The starting design is a 124-residue nanobody (VHH) that sits against a helical surface of its target, a DUF2267 domain-containing protein from unclassified Nitrospirota. It uses all three CDR loops and part of its framework. The structures and binding effects described here are all computed predictions, and none has been measured. Residues are numbered sequentially along each chain, without an antibody numbering scheme.

Target sequence, possibly one domain of the full protein: MKYDDFAQFVKERTRFRSDEDANRAISSVIELLGQRISSSQAVDIAAALPPEVRPYLMQRVQTPEAEPFALEKFLSAVGERTGVDRAAAGEQARAVLSVVGEWLPREELRDTLAQLPNEMRGFFEWMKKAA

Starting nanobody: QVQLQESGGGLVQPGGSLRLSCAASGRTFRFIAMGWFRQAPGKGREFVASINALGHSTDYTDSVKGRFTISRDNAKNTMYLQMNNLKPEDTATYYCARPDFLGGLGPGDVEFHWGQGTQVTVSS

Here is the predicted structure of the unmutated complex.
């Protein structure tokens, strides 16, 4: 499963159409996701993702303290890393995480979502909510 | 602007089959997951099936598993729903849907483009 396809899927889901912008969003969001899941879960999902993004997922520092997850902190961190405002950071997170949600096997997605707050689920699972 | 057009609906007896098509405009079809939804009279719209952009992963609501098959042909910008062993409870207007990730205010606020719908009626 090729990185170029992954990056093209992300690019088509944002207003930022350049490859450089897509690559920056991918690395930033994947690295931040890796900081919010356990090391064992990061290893489990890395096999389903393109090899080029695995280092970002696996470059997590030690498991974070039991700090409360805050969606706003997550999006702020995305925006700081990519140089965009909060709304654009939300679009980048949605673009990257929606592609991750489509690429992960169902069991890996379920296990990942079990480690994230419910407010993050909509980034990964959105089709059924159309109803 | 994306345009979606469903076709293939009709009247069929219980146990029969229909194949729905959803023709999509635009060059981005192959990058986007697609879905089928249905709405019976007096009820809300419900999820039927979805297929990821590459066609490798599908999902179905429980009541149609084993009877319906979603597929896509990215060269033709078309998604399909093969419906076998139809039952009266499958009677509904069927819609295809394509997400639009450029709108919305937060997680799960993905907007959708919808077709006009095609009627499926299963009756003796």
């Amino acid at each position: 499963m090729k990185y170029d396809d992954f990056a093209q899927f992300v690019k088509e889901r944002t207003r930022f159409r350049s490859d450089e912008d897509a690559n920056r969003a991918i690395s930033s969001v994947i690295e931040l996701l890796g900081q919010r899941i356990s090391s064992s879960q990061a290893v489990d999902i890395a096999a389903a993702l393109p090899p080029e993004v695995r280092p970002y997922l696996m470059q997590r520092v030690q498991t974070p303290e039991a700090e409360p997850f805050a969606l706003e902190k997550f999006l702020s961190a995305v925006g700081e890393r990519t140089g965009v405002d909060r709304a654009a950071a939300g679009e980048q997170a949605r673009a990257v995480l929606s592609v991750v949600g489509e690429w992960l096997p169902r069991e890996e997605l379920r296990d990942t979502l079990a480690q994230l707050p419910n407010e993050m689920r909509g980034f990964f699972e959105w089709m059924k909510k159309a109803a | 602007q994306v345009q979606l057009q469903e076709s293939g609906g009709g009247l069929v007896q219980p146990g029969g089959s229909l194949r729905l098509s959803c023709a999509a405009s635009g060059r981005t079809f192959r990058f986007i997951a697609m879905g089928w939804f249905r709405q019976a009279p007096g009820k809300g719209r419900e999820f039927v099936a979805s297929i990821n952009a590459l066609g490798h992963s599908t999902d179905y609501t429980d009541s149609v598993k084993g009877r319906f098959t979603i597929s896509r042909d990215n060269a033709k910008n078309t998604m399909y729903l093969q419906m076998n062993n139809l039952k009266p409870e499958d009677t509904a207007t069927y819609y295809c849907a394509r997400p639009d990730f450029l709108g919305g205010l937060g997680p799960g606020d993905v907007e959708f483009h919808w077709g006009q719908g095609t009627q499926v009626t299963v009756s003796s």

The binder's F31 in CDR1 and A53 and L54 in CDR2 gather around target F9. In CDR3, F101 lies among target R13, R94, S98 and W126, while P107 rests on target L71, G122 and F123. The binder's A33, P99, V110 and F112 also meet target W126, and framework residues F37, F47 and W114 cover the target's C-terminal end. Each step mutates the current lead, meaning the best design up to that point, and is compared with it.

Following P99V, the binder is predicted to bind the target much more weakly. The CDR3 proline packs against target W126, whereas valine only grazes W126 and M127. The pose shifts, and although the binder's R30 finds a salt bridge to target D5, its F31 loses a backbone hydrogen bond to R13 and its F37 leaves M127 and A130. Proline restricts the backbone, so it may be holding the base of CDR3 in a shape that fits. The starting design remains the lead.

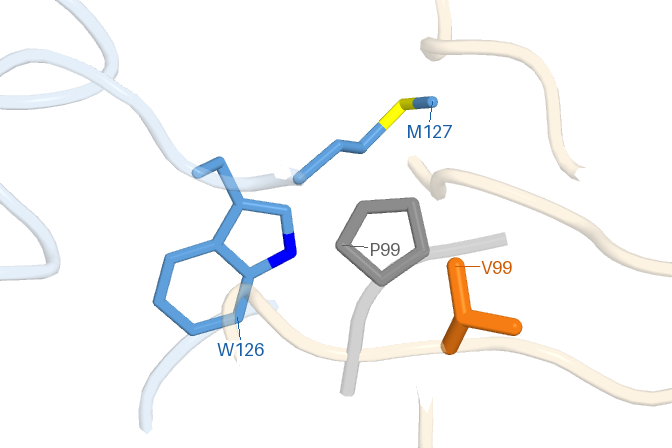
P99V beside target W126 and M127, with the old side chain in gray, the new one in orange and target residues in blue. These views use one predicted model apiece and draw its polar contacts as dashes; the text goes by what most predictions agree on, which may be fewer bonds.

As a variant of the current lead, I32L/G104F is a stronger predicted binder. Position 32 in CDR1 hardly reaches target R13 with either side chain. In CDR3, however, a glycine that only brushes target R94 becomes a phenylalanine lying against L75, G90, R94 and F123. The binder's G103 gains a backbone hydrogen bond to target E91, while its L102 and G106 lose theirs to R15 and R94. Covering a partly hydrophobic patch with an aromatic ring is the likely benefit, though the mutations are not tested separately. Both are carried forward.

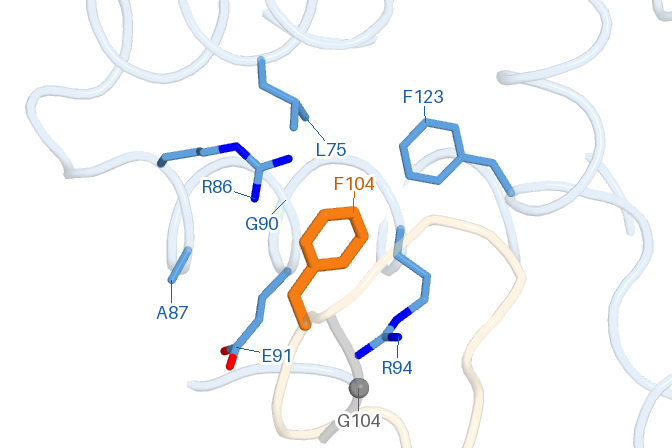
G104F among target L75, G90, R94 and F123.

The next step evaluates F31A/G108D/F112V, which hurts predicted binding badly. Alanine at 31 keeps target F9, E12 and the backbone hydrogen bond to R13, but no longer reaches Q8. Valine at 112 keeps target A130 and gives up W126 and M127. The aspartate at 108 in CDR3 forms a salt bridge with target K129, which apparently cannot make up for the packing of the lost rings. The blame cannot be assigned to one mutation, and none is kept.

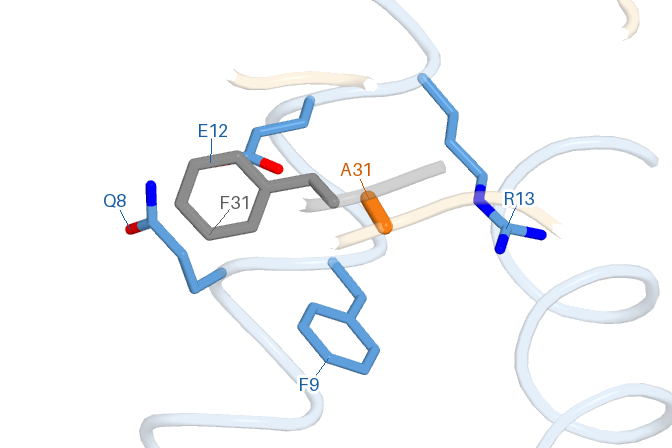
F31A beside target Q8, F9, E12 and R13.

With L54V in place, modelled binding is stronger than for the current lead. Like leucine, valine at this CDR2 position packs on target F9 and W103, but it also contacts E102 and hydrogen-bonds to it through the backbone. The shorter side chain may let the loop settle closer while staying hydrophobic enough for its aromatic neighbors. The gain comes despite the binder's F101 losing target S98 and its F104 losing R94. V54 joins the lead.

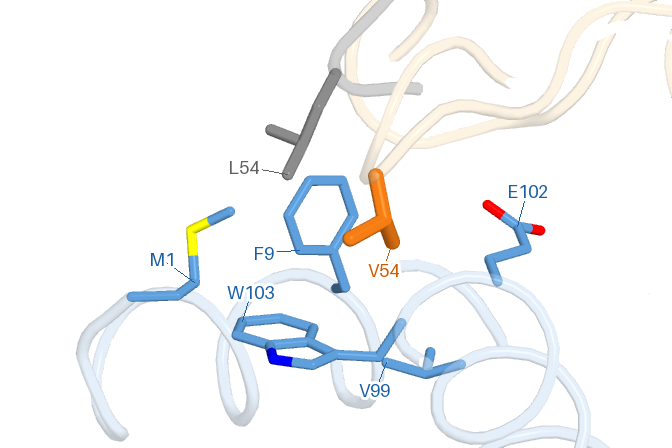
L54V near target F9, E102 and W103.

If D109N/F112N is applied, binding is expected to drop sharply. In the lead, the binder's D109 only skims target R94, while F112 covers W126, M127 and A130. The variant cannot be placed on the target with confidence, so its contacts are unknown. A small polar amide is plausibly a poor substitute for a ring on that hydrophobic surface, but the loss of charge at 109 could matter too. The lead is unchanged.

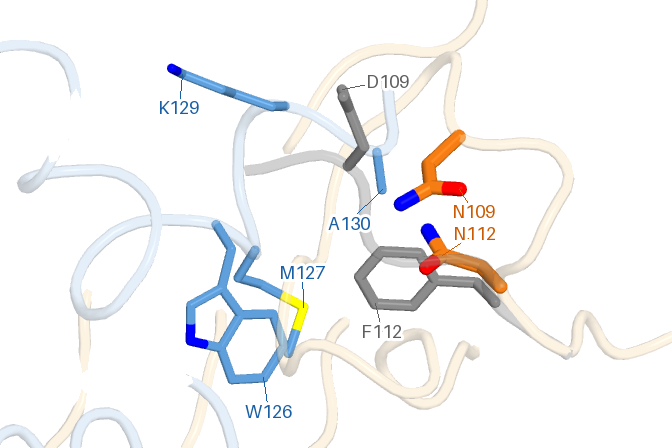
D109N/F112N laid onto the earlier design's pose, with target W126, M127, K129 and A130.

Were the binder to take on F31Y/F112G, the predicted result would be a large loss of binding. Again no reliable pose emerges. Tyrosine adds a hydroxyl to the ring that sits on target Q8, F9 and E12, and glycine removes the side chain that covers W126, M127 and A130. The recurrence of position 112 suggests that its ring matters, although it has always changed alongside something else. Neither mutation is kept.

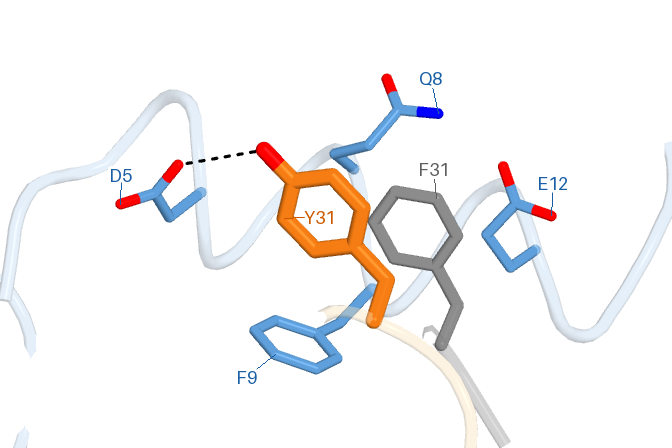
F31Y near target D5, Q8, F9 and E12.

Following P107I, the binder is computed to hold the target far more weakly. Proline sits on target L71, G122 and F123, and isoleucine keeps L71 and F123 while trading G122 for L75. Over in CDR2, the binder's A53 and V54 lose their backbone hydrogen bonds to target E102. Since the new side chain is still hydrophobic and still packed, the local contacts explain little. Proline's compact shape or its constraint on CDR3 may be what counts, and it stays.

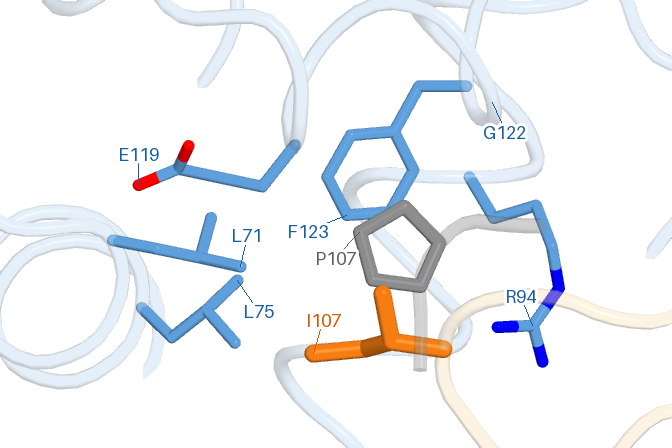
P107I among target L71, L75, G122 and F123.

Relative to the current lead, L32W/A33P/D100N is predicted to be a stronger binder. Tryptophan at 32 packs against target R13, which leucine hardly reaches, and a broad aromatic face is a good partner for arginine. Position 33 moves from target W126 to E102 and M127 as it becomes proline, which may also stiffen CDR1. Position 100 in CDR3 has no steady target contact before or after. Elsewhere, the binder's F101 regains target S98, its F104 picks up A87 and its V110 loses R94. The credit belongs to the set, and all three mutations enter the lead.

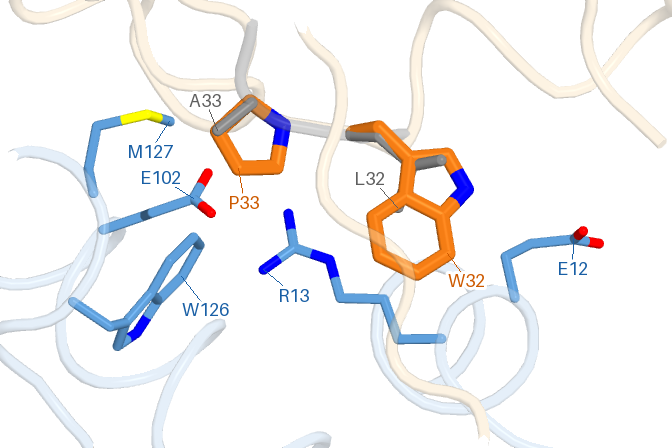
L32W/A33P with target E12, R13, E102, W126 and M127.

The evaluation of F101K predicts serious harm to binding. The phenylalanine lies among target R13, R94, A95, S98 and W126, with a backbone hydrogen bond to R94, while lysine makes no lasting contact at all. The binder's F104 also comes off target L75, and its F112 off W126. A site lined with arginines and a tryptophan probably welcomes a flat, neutral ring and repels another positive charge. The lead keeps F101.

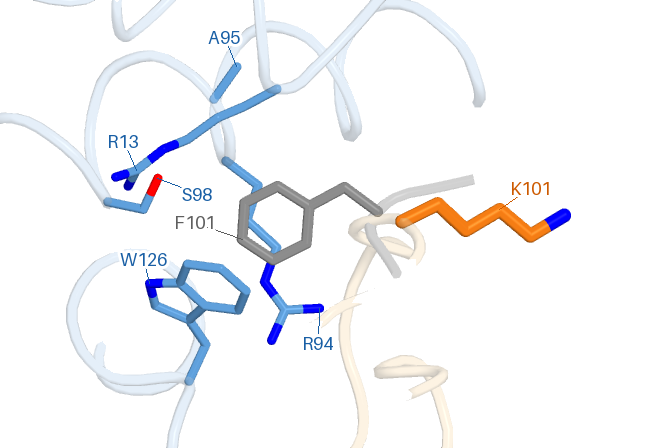
F101K with target R13, R94, A95, S98 and W126.

With M34G/N52R/G108Y in place, predicted binding is weaker than for the current lead. Arginine at 52 in CDR2 keeps asparagine's contact with target E102 and hydrogen-bonds to the target backbone at G101 and L104, but brings its charge close to target R106. Tyrosine at 108 packs on target G122 and K129 and hydrogen-bonds to the backbone of N118 and G122, where glycine does little. Position 34 only grazes target M127 either way, but this methionine normally points into a nanobody's core. Charge repulsion or a loosened core could outweigh the added contacts, and the set is dropped.

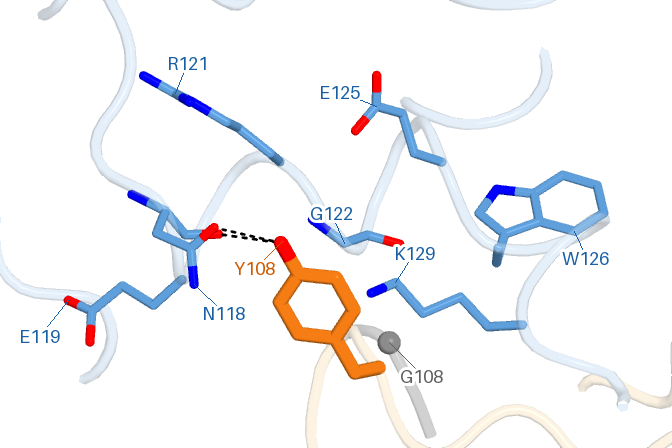
G108Y near target N118, G122, W126 and K129.

If G103Y is applied, computed binding stays about level. The CDR3 glycine makes backbone hydrogen bonds to target E91 and R94, and tyrosine keeps only the one to R94. Next door, the binder's F104 gains target E91 and R94 and loses A87. The new ring finds no packing of its own, so the position seems to tolerate bulk without profiting from it. Glycine stays in the lead.

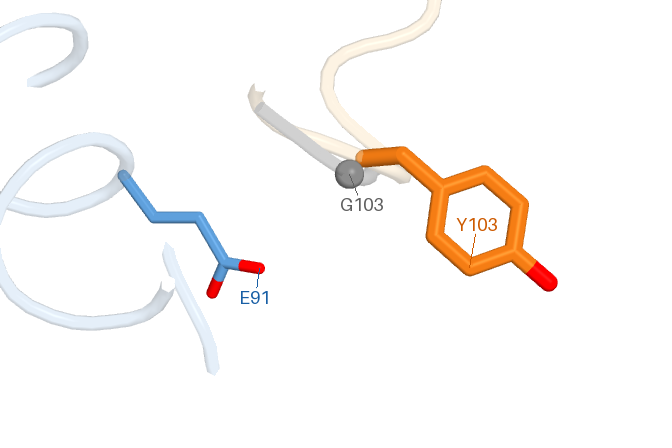
G103Y beside target E91.

Were the binder to take on N52D/L105V, little change in binding would be expected. Aspartate at 52 packs on target E102 as asparagine does, and the meeting of like charges has no evident net cost in this pair. Position 105 in CDR3 only brushes target R86 as either leucine or valine, so it probably contributes little. The pair is not carried forward.

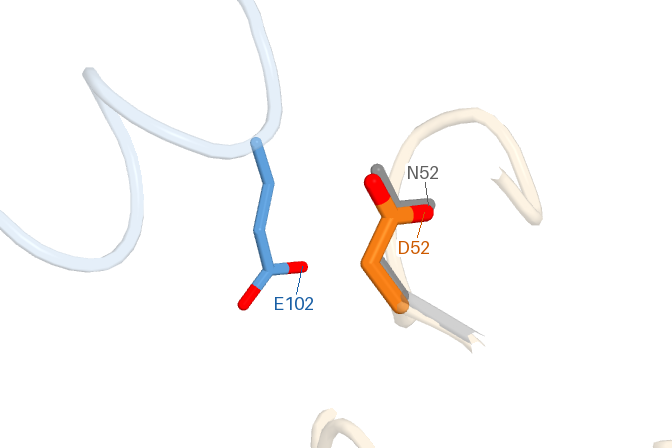
N52D beside target E102.

Following P99Y, the binder's predicted grip on the target is much weaker. Tyrosine keeps the contact with target W126 and adds M127, but the binder's P33 loses E102, its F37 loses M127 and its F104 loses A87. With valine and tyrosine both faring poorly, the position appears to need proline's own geometry more than it needs extra contact. P99 is retained.

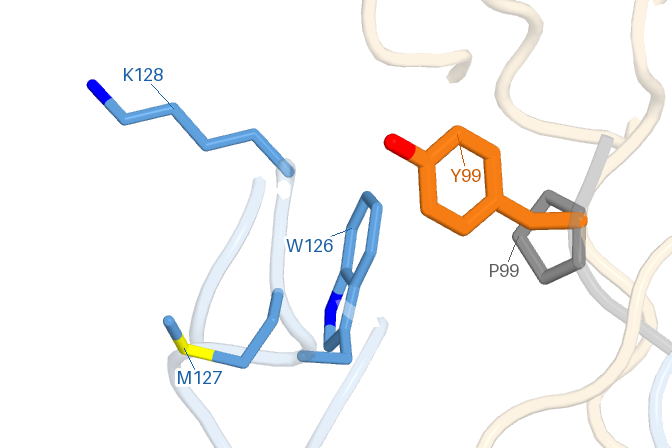
P99Y with target W126, M127 and K128.

As a variant of the current lead, F101M/P107S/F112L is a weaker binder in the model. Methionine at 101 keeps target R13, S98 and R94, including the backbone hydrogen bond, but loses A95 and W126. Serine at 107 gives up proline's packing on target L71, G122 and F123, and leucine at 112 holds only W126. The salt bridge from the binder's D59 to target K128 also disappears. Thinner packing at each site is a likely cause, though their shares cannot be separated. The lead stands.

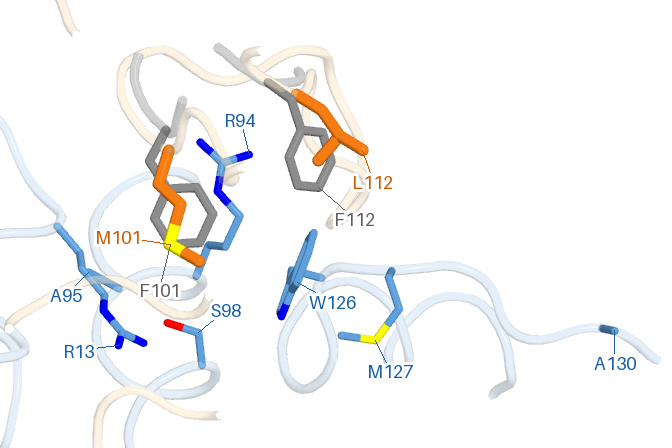
F101M/F112L with target R13, R94, S98, W126, M127 and A130.

Evaluating R30V/V110E points to a severe drop in predicted binding. Position 30 in CDR1 is marginal, just reaching target Q8 and F9 as arginine and only F9 as valine. At 110, valine packs on target W126, whereas glutamate has no steady partner. The binder also loses F47's contact with target K128, G103's backbone hydrogen bond to R94 and F104's contact with L75. Putting a charge on a hydrophobic contact is the more apparent problem, but R30V may contribute. Neither is kept.

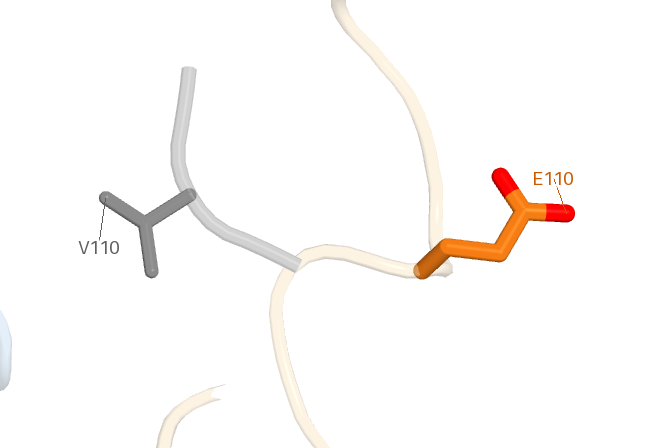
V110E, with the old binder laid onto the new pose and no target residue close enough to be drawn.

The best design overall is the lead formed at the L32W/A33P/D100N step, which differs from the start by I32W/A33P/L54V/D100N/G104F. It is predicted to bind far better than the starting design, and its interface is modelled with confidence.

Final nanobody: QVQLQESGGGLVQPGGSLRLSCAASGRTFRFWPMGWFRQAPGKGREFVASINAVGHSTDYTDSVKGRFTISRDNAKNTMYLQMNNLKPEDTATYYCARPNFLGFLGPGDVEFHWGQGTQVTVSS

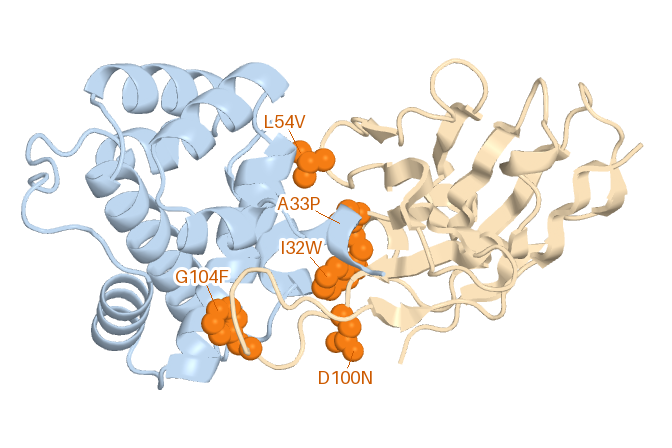
The whole final complex, with the target in pale blue, the binder in pale orange and side chains that differ from the start as orange spheres.

For this target, the predictions favor neutral, well-fitted side chains on a few patches. The binder's 101 wants an aromatic ring among target R13, R94 and W126, and its 99 and 107 do best as proline. At 54, valine is favored over leucine against target F9, E102 and W103. Evidence from combined mutations also supports phenylalanine at the binder's 104 against target L75 and F123, at 112 over W126, M127 and A130, and at 31 on F9. Similar evidence supports W32 with P33 in CDR1, and a hydrophobic residue at 110 facing target W126.

The predictions argue against a positive charge at the binder's 101, replacing P99 or P107, and combinations that shrink F112 or charge 110. The binder's 103 and 105 appear more tolerant, with no gain from the changes tried. Added salt bridges and hydrogen bonds do not rescue the variants that give up packing or strip a core side chain, so the modelled hydrophobic fit is the thing to preserve first.